Biochemist: An arginine projects from a helix in the middle of this site, a turn away from a methionine. The target is the DNA binding domain-containing protein of a bacterial methylated-DNA-[protein]-cysteine S-methyltransferase, and the binder is an 84-residue minibinder.

Target sequence: MTETTQRIIEQILAVPKGKVSTYRDIAARAGLPNGARQTVMVLHSMSEKYSLPWYRIIRSNGTIALEGEGRELQISLLRTEGVKVSRQGRIDLNKYLVKN

Starting binder: DEEDDEDDEFEEAFAAIMQEFYISYERVKKNGDADAEGILDKFKKSLERVMEKYDFNPDEKELLKEAYEMAKKKLEEAKREKKQ

Predicted structure:
Amino acid sequence: MTETTQRIIEQILAVPKGKVSTYRDIAARAGLPNGARQTVMVLHSMSEKYSLPWYRIIRSNGTIALEGEGRELQISLLRTEGVKVSRQGRIDLNKYLVKN
Amino acid sequence: DEEDDEDDEFEEAFAAIMQEFYISYERVKKNGDADAEGILDKFKKSLERVMEKYDFNPDEKELLKEAYEMAKKKLEEAKREKKQ
Repeated sequence: MTETTQRIIEQILAVPKGKVSTYRDIAARAGLPNGARQTVMVLHSMSEKYSLPWYRIIRSNGTIALEGEGRELQISLLRTEGVKVSRQGRIDLNKYLVKN
Repeated sequence: DEEDDEDDEFEEAFAAIMQEFYISYERVKKNGDADAEGILDKFKKSLERVMEKYDFNPDEKELLKEAYEMAKKKLEEAKREKKQ
């Protein structure tokens, strides 16, 4: 596992319960301003192995990238943590985005 | 620069590939009646198309290999559990 991947994992793990972050913000905090792509790959390939709170990571526009059953699971997990998700699958970033 | 649009496009494409794999994997796990080799081959070909479309750095290429190995391992595990 590369050092950059390790940093991404650490930033994902740092997102607290009841908050969300974005692929871009995770990458930027890991020191990789163009690392959103790597973040997506980490979430999909390593979440189980490292018990990542993958469902807390969403698009920068406040929407969920997954569709179908995966989308419903992510929404359910977020709601369990007290994060409001609209009928259209939108999350209020002003309220729920993790802040420095 | 157009990096934000490319990132959104990649996110959507990669999520769809992974979601299709997980749906197929769940069918194997639940029902035991699935073409695991065909599922893995389709997943591999989808990753190859992504590699042709995007110019990945070495770290990203390693993650693609890891995604393939993860998929292979999950399908092998599901076959053992449902092969009665």

How do they meet?

Structural biologist: Every structure and binding effect here is a computed prediction, with no experimental measurement behind it. Binder helix 1 lays F10 against the target's R37, V40 and M41, and F14 against its M41 and H44. From binder helix 3, E60 forms a salt bridge with target R37, while L63 and L64 cover target M41. This is our initial working design.

Biochemist: What happens with F10L and E60H in the binder?

Structural biologist: They are predicted to diminish binding sharply, and no reliable pose emerges. Leucine is smaller than the ring that spans target R37, V40 and M41, and histidine lacks the negative charge that pairs with R37. Either loss could be responsible.

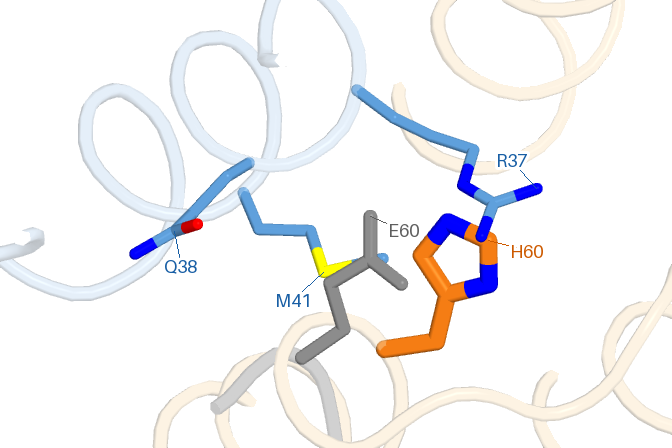
E60H laid onto the earlier pose, with the old side chain in gray, the new in orange, and target R37, Q38 and M41 in blue. These views use one predicted model apiece and draw its polar contacts as dashes; the text goes by what most predictions agree on, which may be fewer bonds.

Biochemist: And Q19T with F56L?

Structural biologist: Predicted binding is essentially unchanged, so neither is kept. Binder position 19, in helix 1, hardly reaches the target to begin with. In the binder's loop, leucine at 56 retains the phenylalanine's contact with target R37 but gives up M41, apparently at little cost.

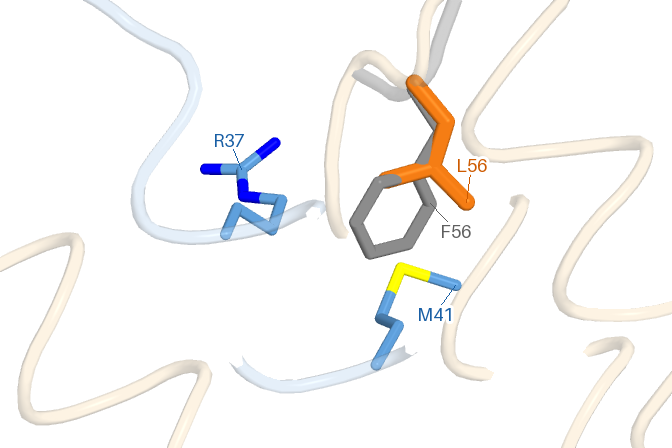
F56L beside target R37 and M41.

Biochemist: What about L63T and A67V, both in helix 3?

Structural biologist: This pair is predicted to boost binding and enters the working design. Threonine stays on target Q38 and M41 while releasing V42 and M46, and valine rests against target S45, which alanine only grazes. Binder E11 and A15 also engage target H44, although binder E12 loses its salt bridge to target R59. Redistributing bulk along helix 3 may seat the binder better, but neither substitution can take sole credit.

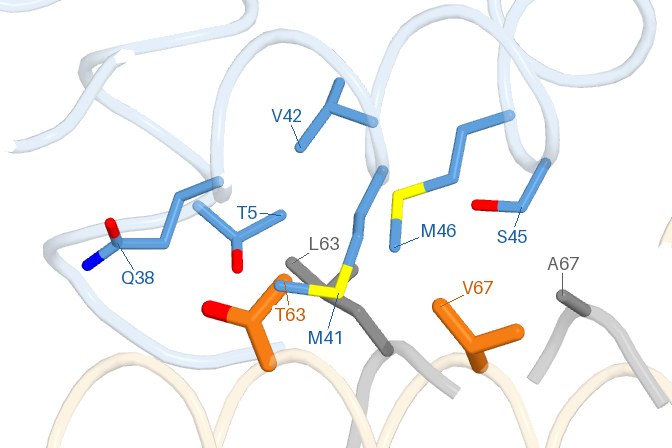
L63T and A67V with target T5, Q38, M41, V42, S45 and M46.

Biochemist: On that background, how do F14Y and E66P fare?

Structural biologist: They diminish predicted binding. In helix 1, tyrosine holds on to target M41 and H44 but loses V40. Proline touches target M46, yet forfeits the glutamate's hydrogen bonds to target T5 and the T2 backbone. Having no amide hydrogen, it may also disturb helix 3.

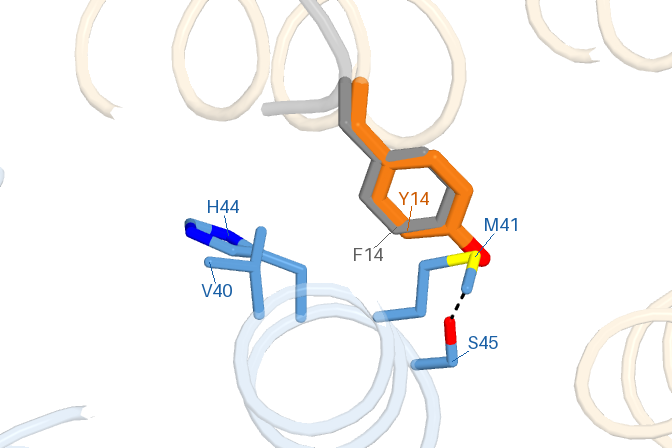
F14Y near target V40, M41, H44 and S45.

Biochemist: Suppose the substitutions are E11D and E60K.

Structural biologist: Binding is expected to diminish greatly, and the binder has no convincing placement. Its E11 hydrogen-bonds to target Y23 and H44, which the shorter aspartate may not reach. Lysine at 60 would put a positive charge where glutamate pairs with target R37, so repulsion is another plausible cause.

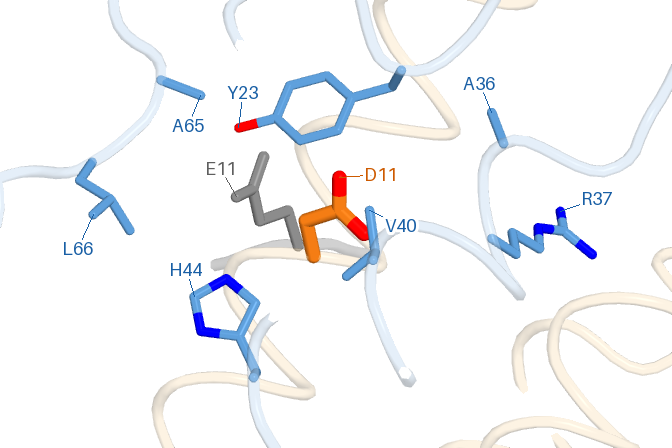
E11D superimposed on the earlier pose, among target residues including Y23, V40 and H44.

Biochemist: What do D59H and E62R do in helix 3?

Structural biologist: They leave modelled binding about level. Histidine settles against target L32, which aspartate only brushes, while arginine loses the glutamate's contact with target T2. These effects may cancel, or both may be minor. The working design stays as it is.

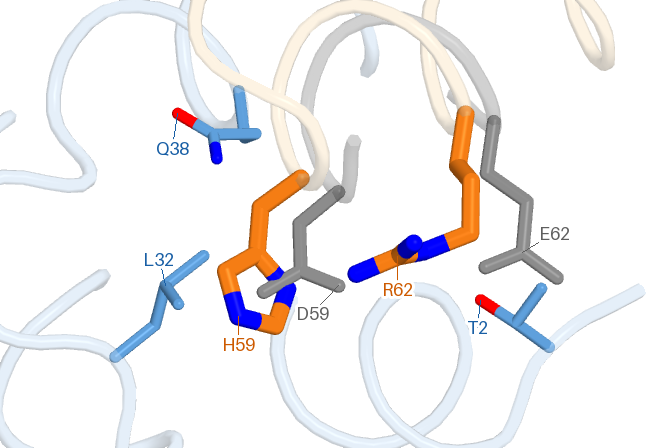
D59H and E62R with target T2, L32 and Q38.

Biochemist: And D4E with Y54F?

Structural biologist: No real shift in binding is predicted, and neither carries forward. Glutamate at loop position 4 loses the salt bridge to target R24. In helix 2, phenylalanine preserves both the packing and the backbone hydrogen bond with target R37, neither of which appears to need the tyrosine hydroxyl.

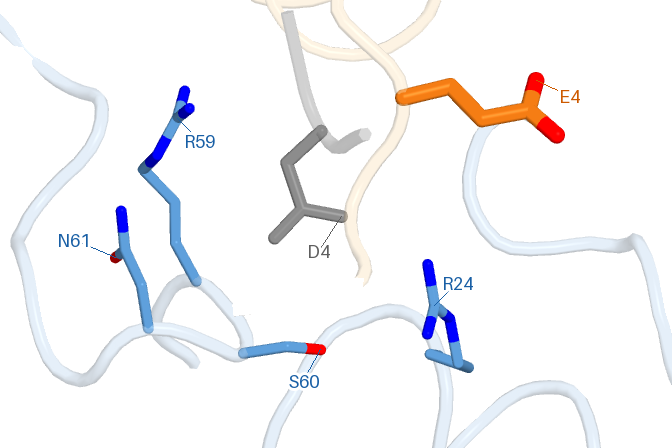
D4E near target R24, R59, S60 and N61.

Biochemist: How about A15I and E60D?

Structural biologist: Together they boost predicted binding, and both are adopted. Isoleucine extends the alanine's contact with target H44 to L66, a natural partner for a larger hydrophobic side chain. The shorter aspartate at 60 largely withdraws from target R37 and Q38, but binder D7 now pairs with R37, and binder E12 regains target R59. These gains on helix 1 may outweigh the retreat on helix 3.

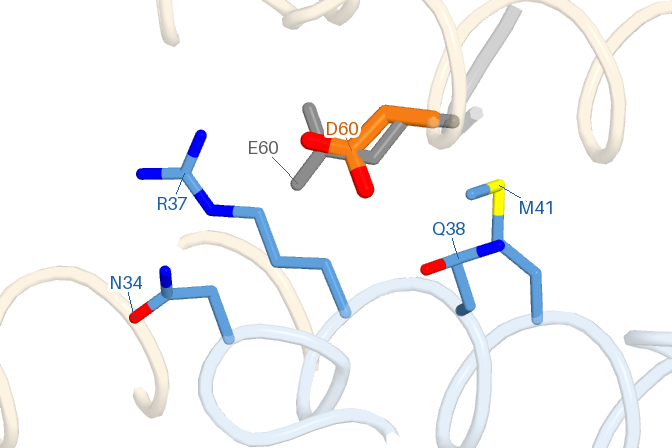
E60D with target N34, R37, Q38 and M41.

Biochemist: What follows from E12D and D60R?

Structural biologist: Computed binding is greatly diminished, with no dependable pose to inspect. Shortening binder E12 could break its salt bridge to target R59, and arginine at 60 would face the like-charged target R37. That echoes the lysine variant, though each has a companion substitution.

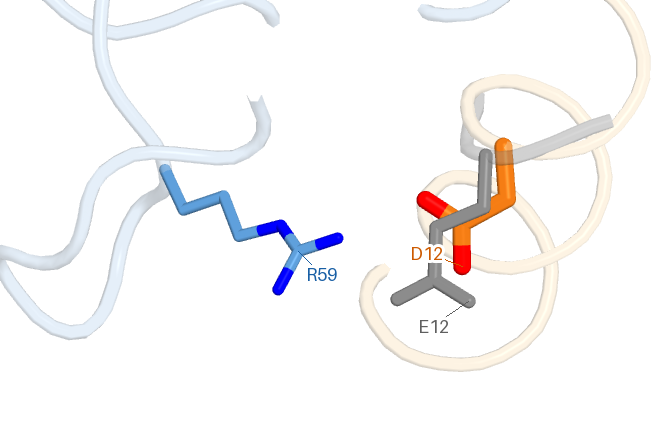
E12D laid onto the earlier pose beside target R59.

Biochemist: And F10D with E66Q?

Structural biologist: These are predicted to diminish binding severely, leaving the pose unresolved. Aspartate would bring a charge to the nonpolar target V40 and M41 in place of a ring. Glutamine at 66 could in principle still hydrogen-bond to target T2 and T5, so I suspect position 10 more.

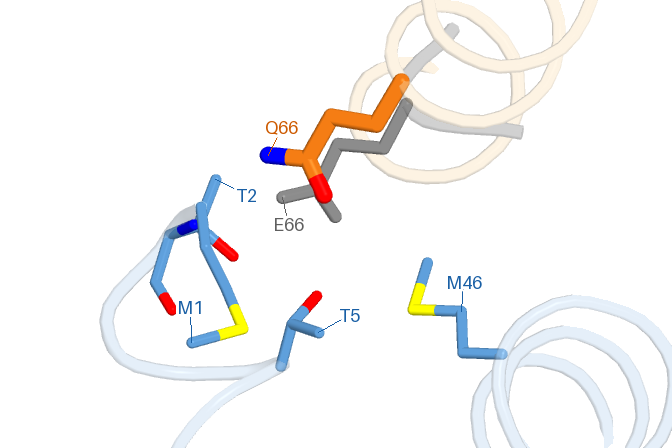
E66Q superimposed on the earlier pose, with target M1, T2, T5 and M46.

Biochemist: What about F10T with Y54H?

Structural biologist: Predicted binding again diminishes steeply, and the binder's placement is uncertain. Both original rings lie against target R37, with binder F10 also covering target V40 and M41. Smaller, more polar replacements probably cannot supply the same surface.

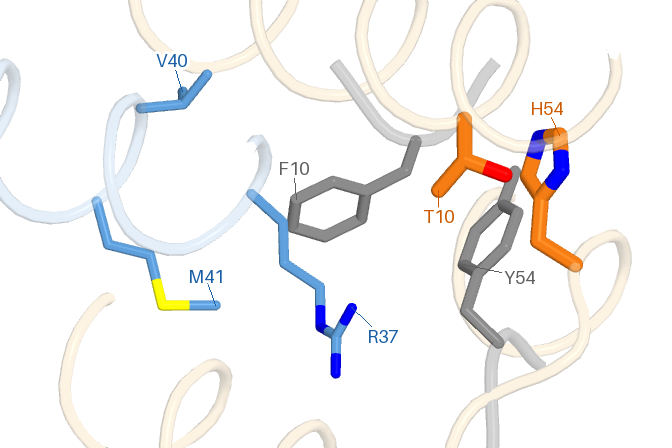
F10T and Y54H with target R37, V40 and M41.

Biochemist: How does the variant with D7L and K73E compare?

Structural biologist: It is predicted to boost binding substantially and becomes the working design. In helix 1, position 7 trades its salt bridge with target R37 for packing against Y23, A36, R37 and V40. Binder D60 takes over the salt bridge, and binder F56 returns to that arginine. In helix 3, position 73 goes from no lasting contact to skimming target K49. Leucine looks the likelier contributor, since it suits this largely nonpolar patch, but the two are not separated.

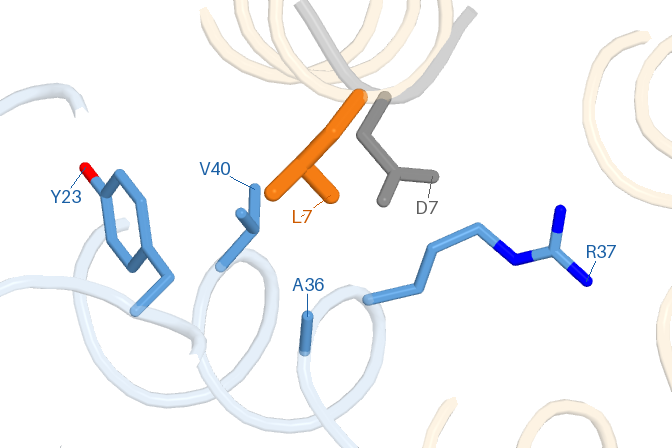
D7L among target Y23, A36, R37 and V40.

Biochemist: From there, what do I15T and E66D give?

Structural biologist: They are expected to diminish binding. Threonine hydrogen-bonds to target H44 but surrenders the isoleucine's packing on H44 and L66. Aspartate keeps the hydrogen bonds to target T2 and T5 and adds contact with M1, so lost hydrophobic contact at binder position 15 seems the better explanation.

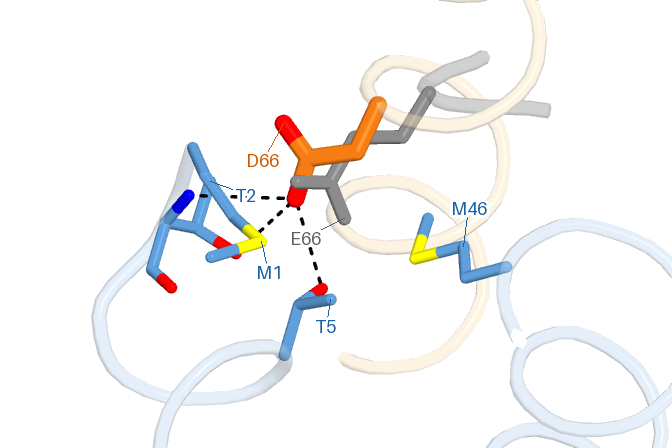
E66D beside target M1, T2, T5 and M46.

Biochemist: And M51A with L64I?

Structural biologist: Binding holds steady in the prediction, and the pair is not retained. Position 51, in helix 2, has no persistent target contact either way. In helix 3, isoleucine meets target M41 as leucine does, suggesting that either shape serves.

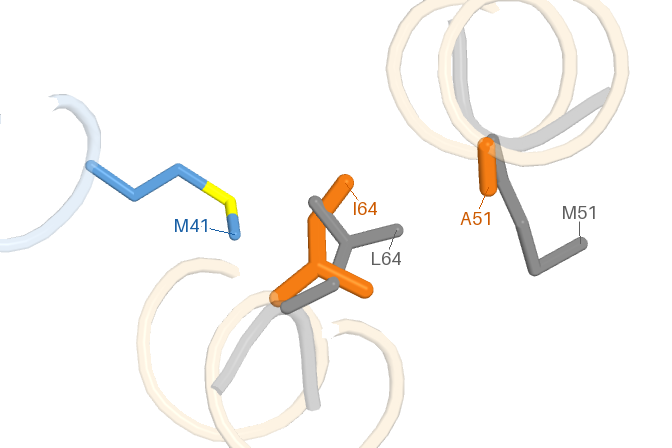
L64I and M51A, shown with target M41.

Biochemist: What is the effect of E62Q and A71K?

Structural biologist: Modelled binding diminishes markedly. Glutamine nearly loses target T2, while lysine, further along helix 3, reaches target S45 and hydrogen-bonds to its backbone where alanine has no stable contact. Meanwhile binder L7 leaves target A36, R37 and V40. The new contact may come at the price of displacing helix 1.

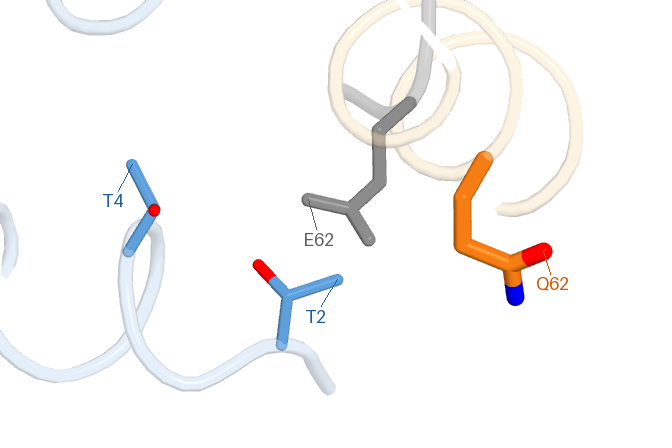
E62Q near target T2 and T4.

Biochemist: What if D4E is paired with D59E?

Structural biologist: Predicted binding stays about the same, as does the working design. Glutamate at 4 keeps the salt bridge to target R24 this time and adds a hydrogen bond to S60. Position 59 binds target Q38 through its backbone with either side chain. Binder L7 loses target Y23, perhaps offsetting the gain.

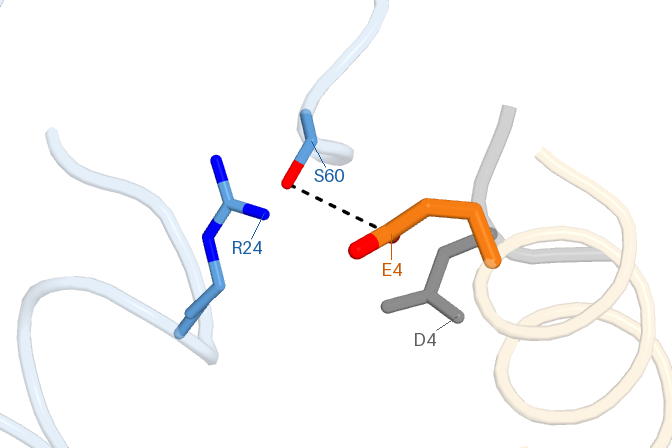
D4E with target R24 and S60.

Biochemist: And D59E with K42N?

Structural biologist: That combination is predicted to diminish binding greatly. Position 59 moves from target Q38 to T4, binder L7 comes off target A36 and R37, and binder D4 loses target R24. Since D59E is tolerated in the previous variant, suspicion falls on K42N or the pairing. But position 42, in helix 2, has no regular target contact before or after, so the contacts don't explain the rearrangement.

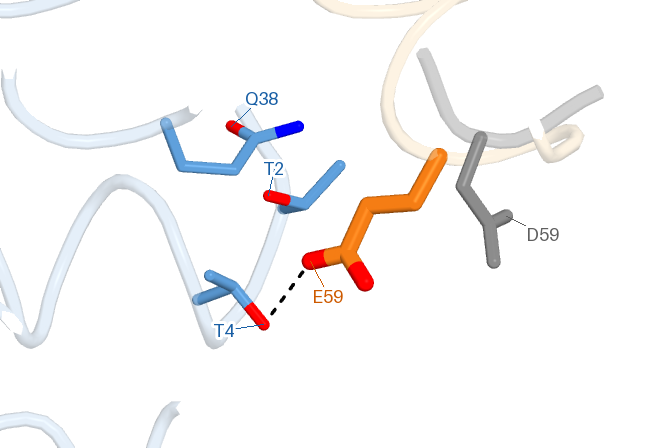
D59E with target T2, T4 and Q38, the old binder laid onto the new pose.

Biochemist: How do E2R and F10S fare?

Structural biologist: They strongly diminish computed binding. Loop position 2 stays clear of the interface. Serine hydrogen-bonds to target R37 but loses the ring's packing on R37, V40 and M41, and binder L7 loses contacts too. This fits the other replacements of binder F10 in suggesting a need for a large nonpolar surface, although none occurs alone.

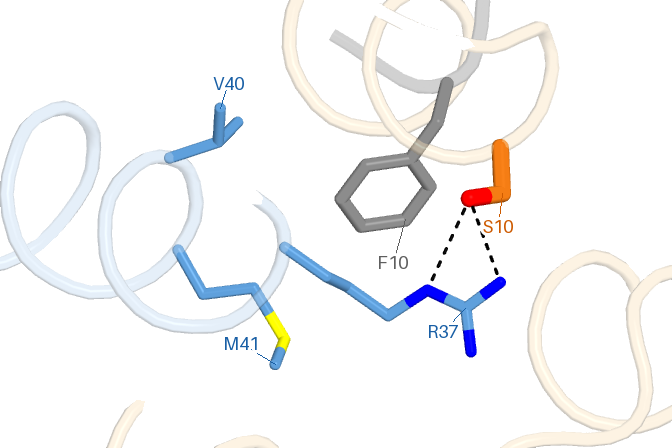
F10S beside target R37, V40 and M41.

Biochemist: What about D8R and E66S?

Structural biologist: Binding is predicted to diminish by a wide margin. In helix 1, D8 forms a salt bridge with target R59; arginine puts a like charge there, despite pairing with target E67. Serine at 66 seems too short to maintain the hydrogen bonds to target T2 and T5. Both helices lose polar contacts, so either change could matter.

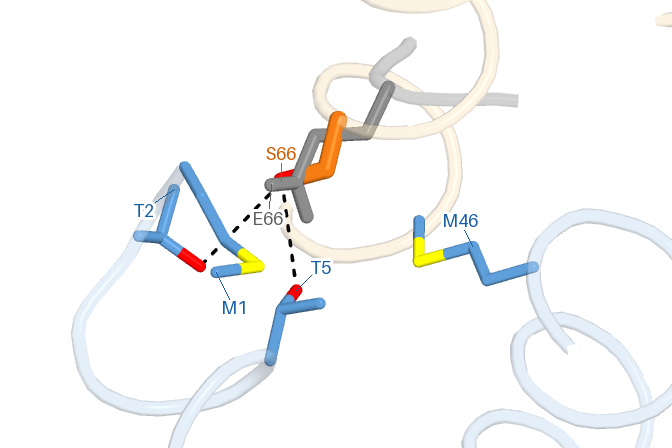
E66S with target M1, T2, T5 and M46.

Biochemist: Which design comes out best overall?

Structural biologist: The one carrying D7L, A15I, E60D, L63T, A67V and K73E. Together these are predicted to boost binding greatly over the start, with a confidently modelled interface.

Its sequence is: DEEDDELDEFEEAFIAIMQEFYISYERVKKNGDADAEGILDKFKKSLERVMEKYDFNPDDKETLKEVYEMAKEKLEEAKREKKQ

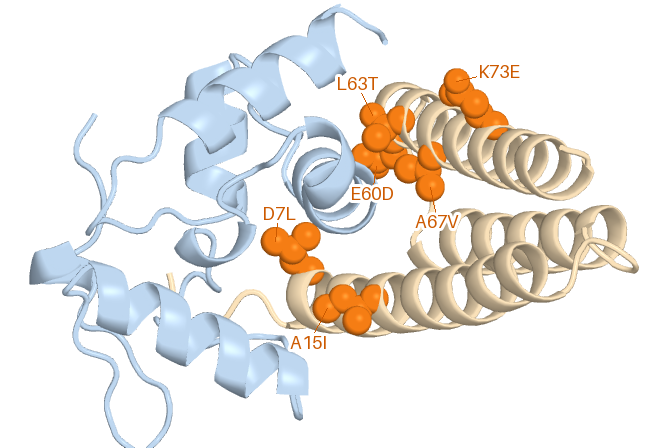
The whole final complex, with the target in pale blue, the binder in pale orange and side chains that differ from the start as orange spheres.

Biochemist: So what does this target want from a binder?

Structural biologist: The predictions favor a hydrophobic center around target R37, V40 and M41, supplied by leucine at binder position 7, phenylalanine at 10 and 14, and leucine or isoleucine at 64. Binder I15 extends it toward target H44 and L66, while the compact binder T63 and V67 fit against target Q38, M41 and S45.

Around that center, they favor acidic side chains: binder D60 for target R37, binder D8 and E12 for target R59, binder E11 for target Y23 and H44, and binder E66 for target T2 and T5. Binder positions 4, 54 and 56 appear to accept conservative changes.

Because the substitutions come in pairs, advice on single positions remains inference. Still, the predictions argue against shrinking binder F10, placing positive charge at 8 or 60, making 15 polar, putting proline or serine at 66, and accepting new polar contacts that come with L7 leaving its nonpolar patch.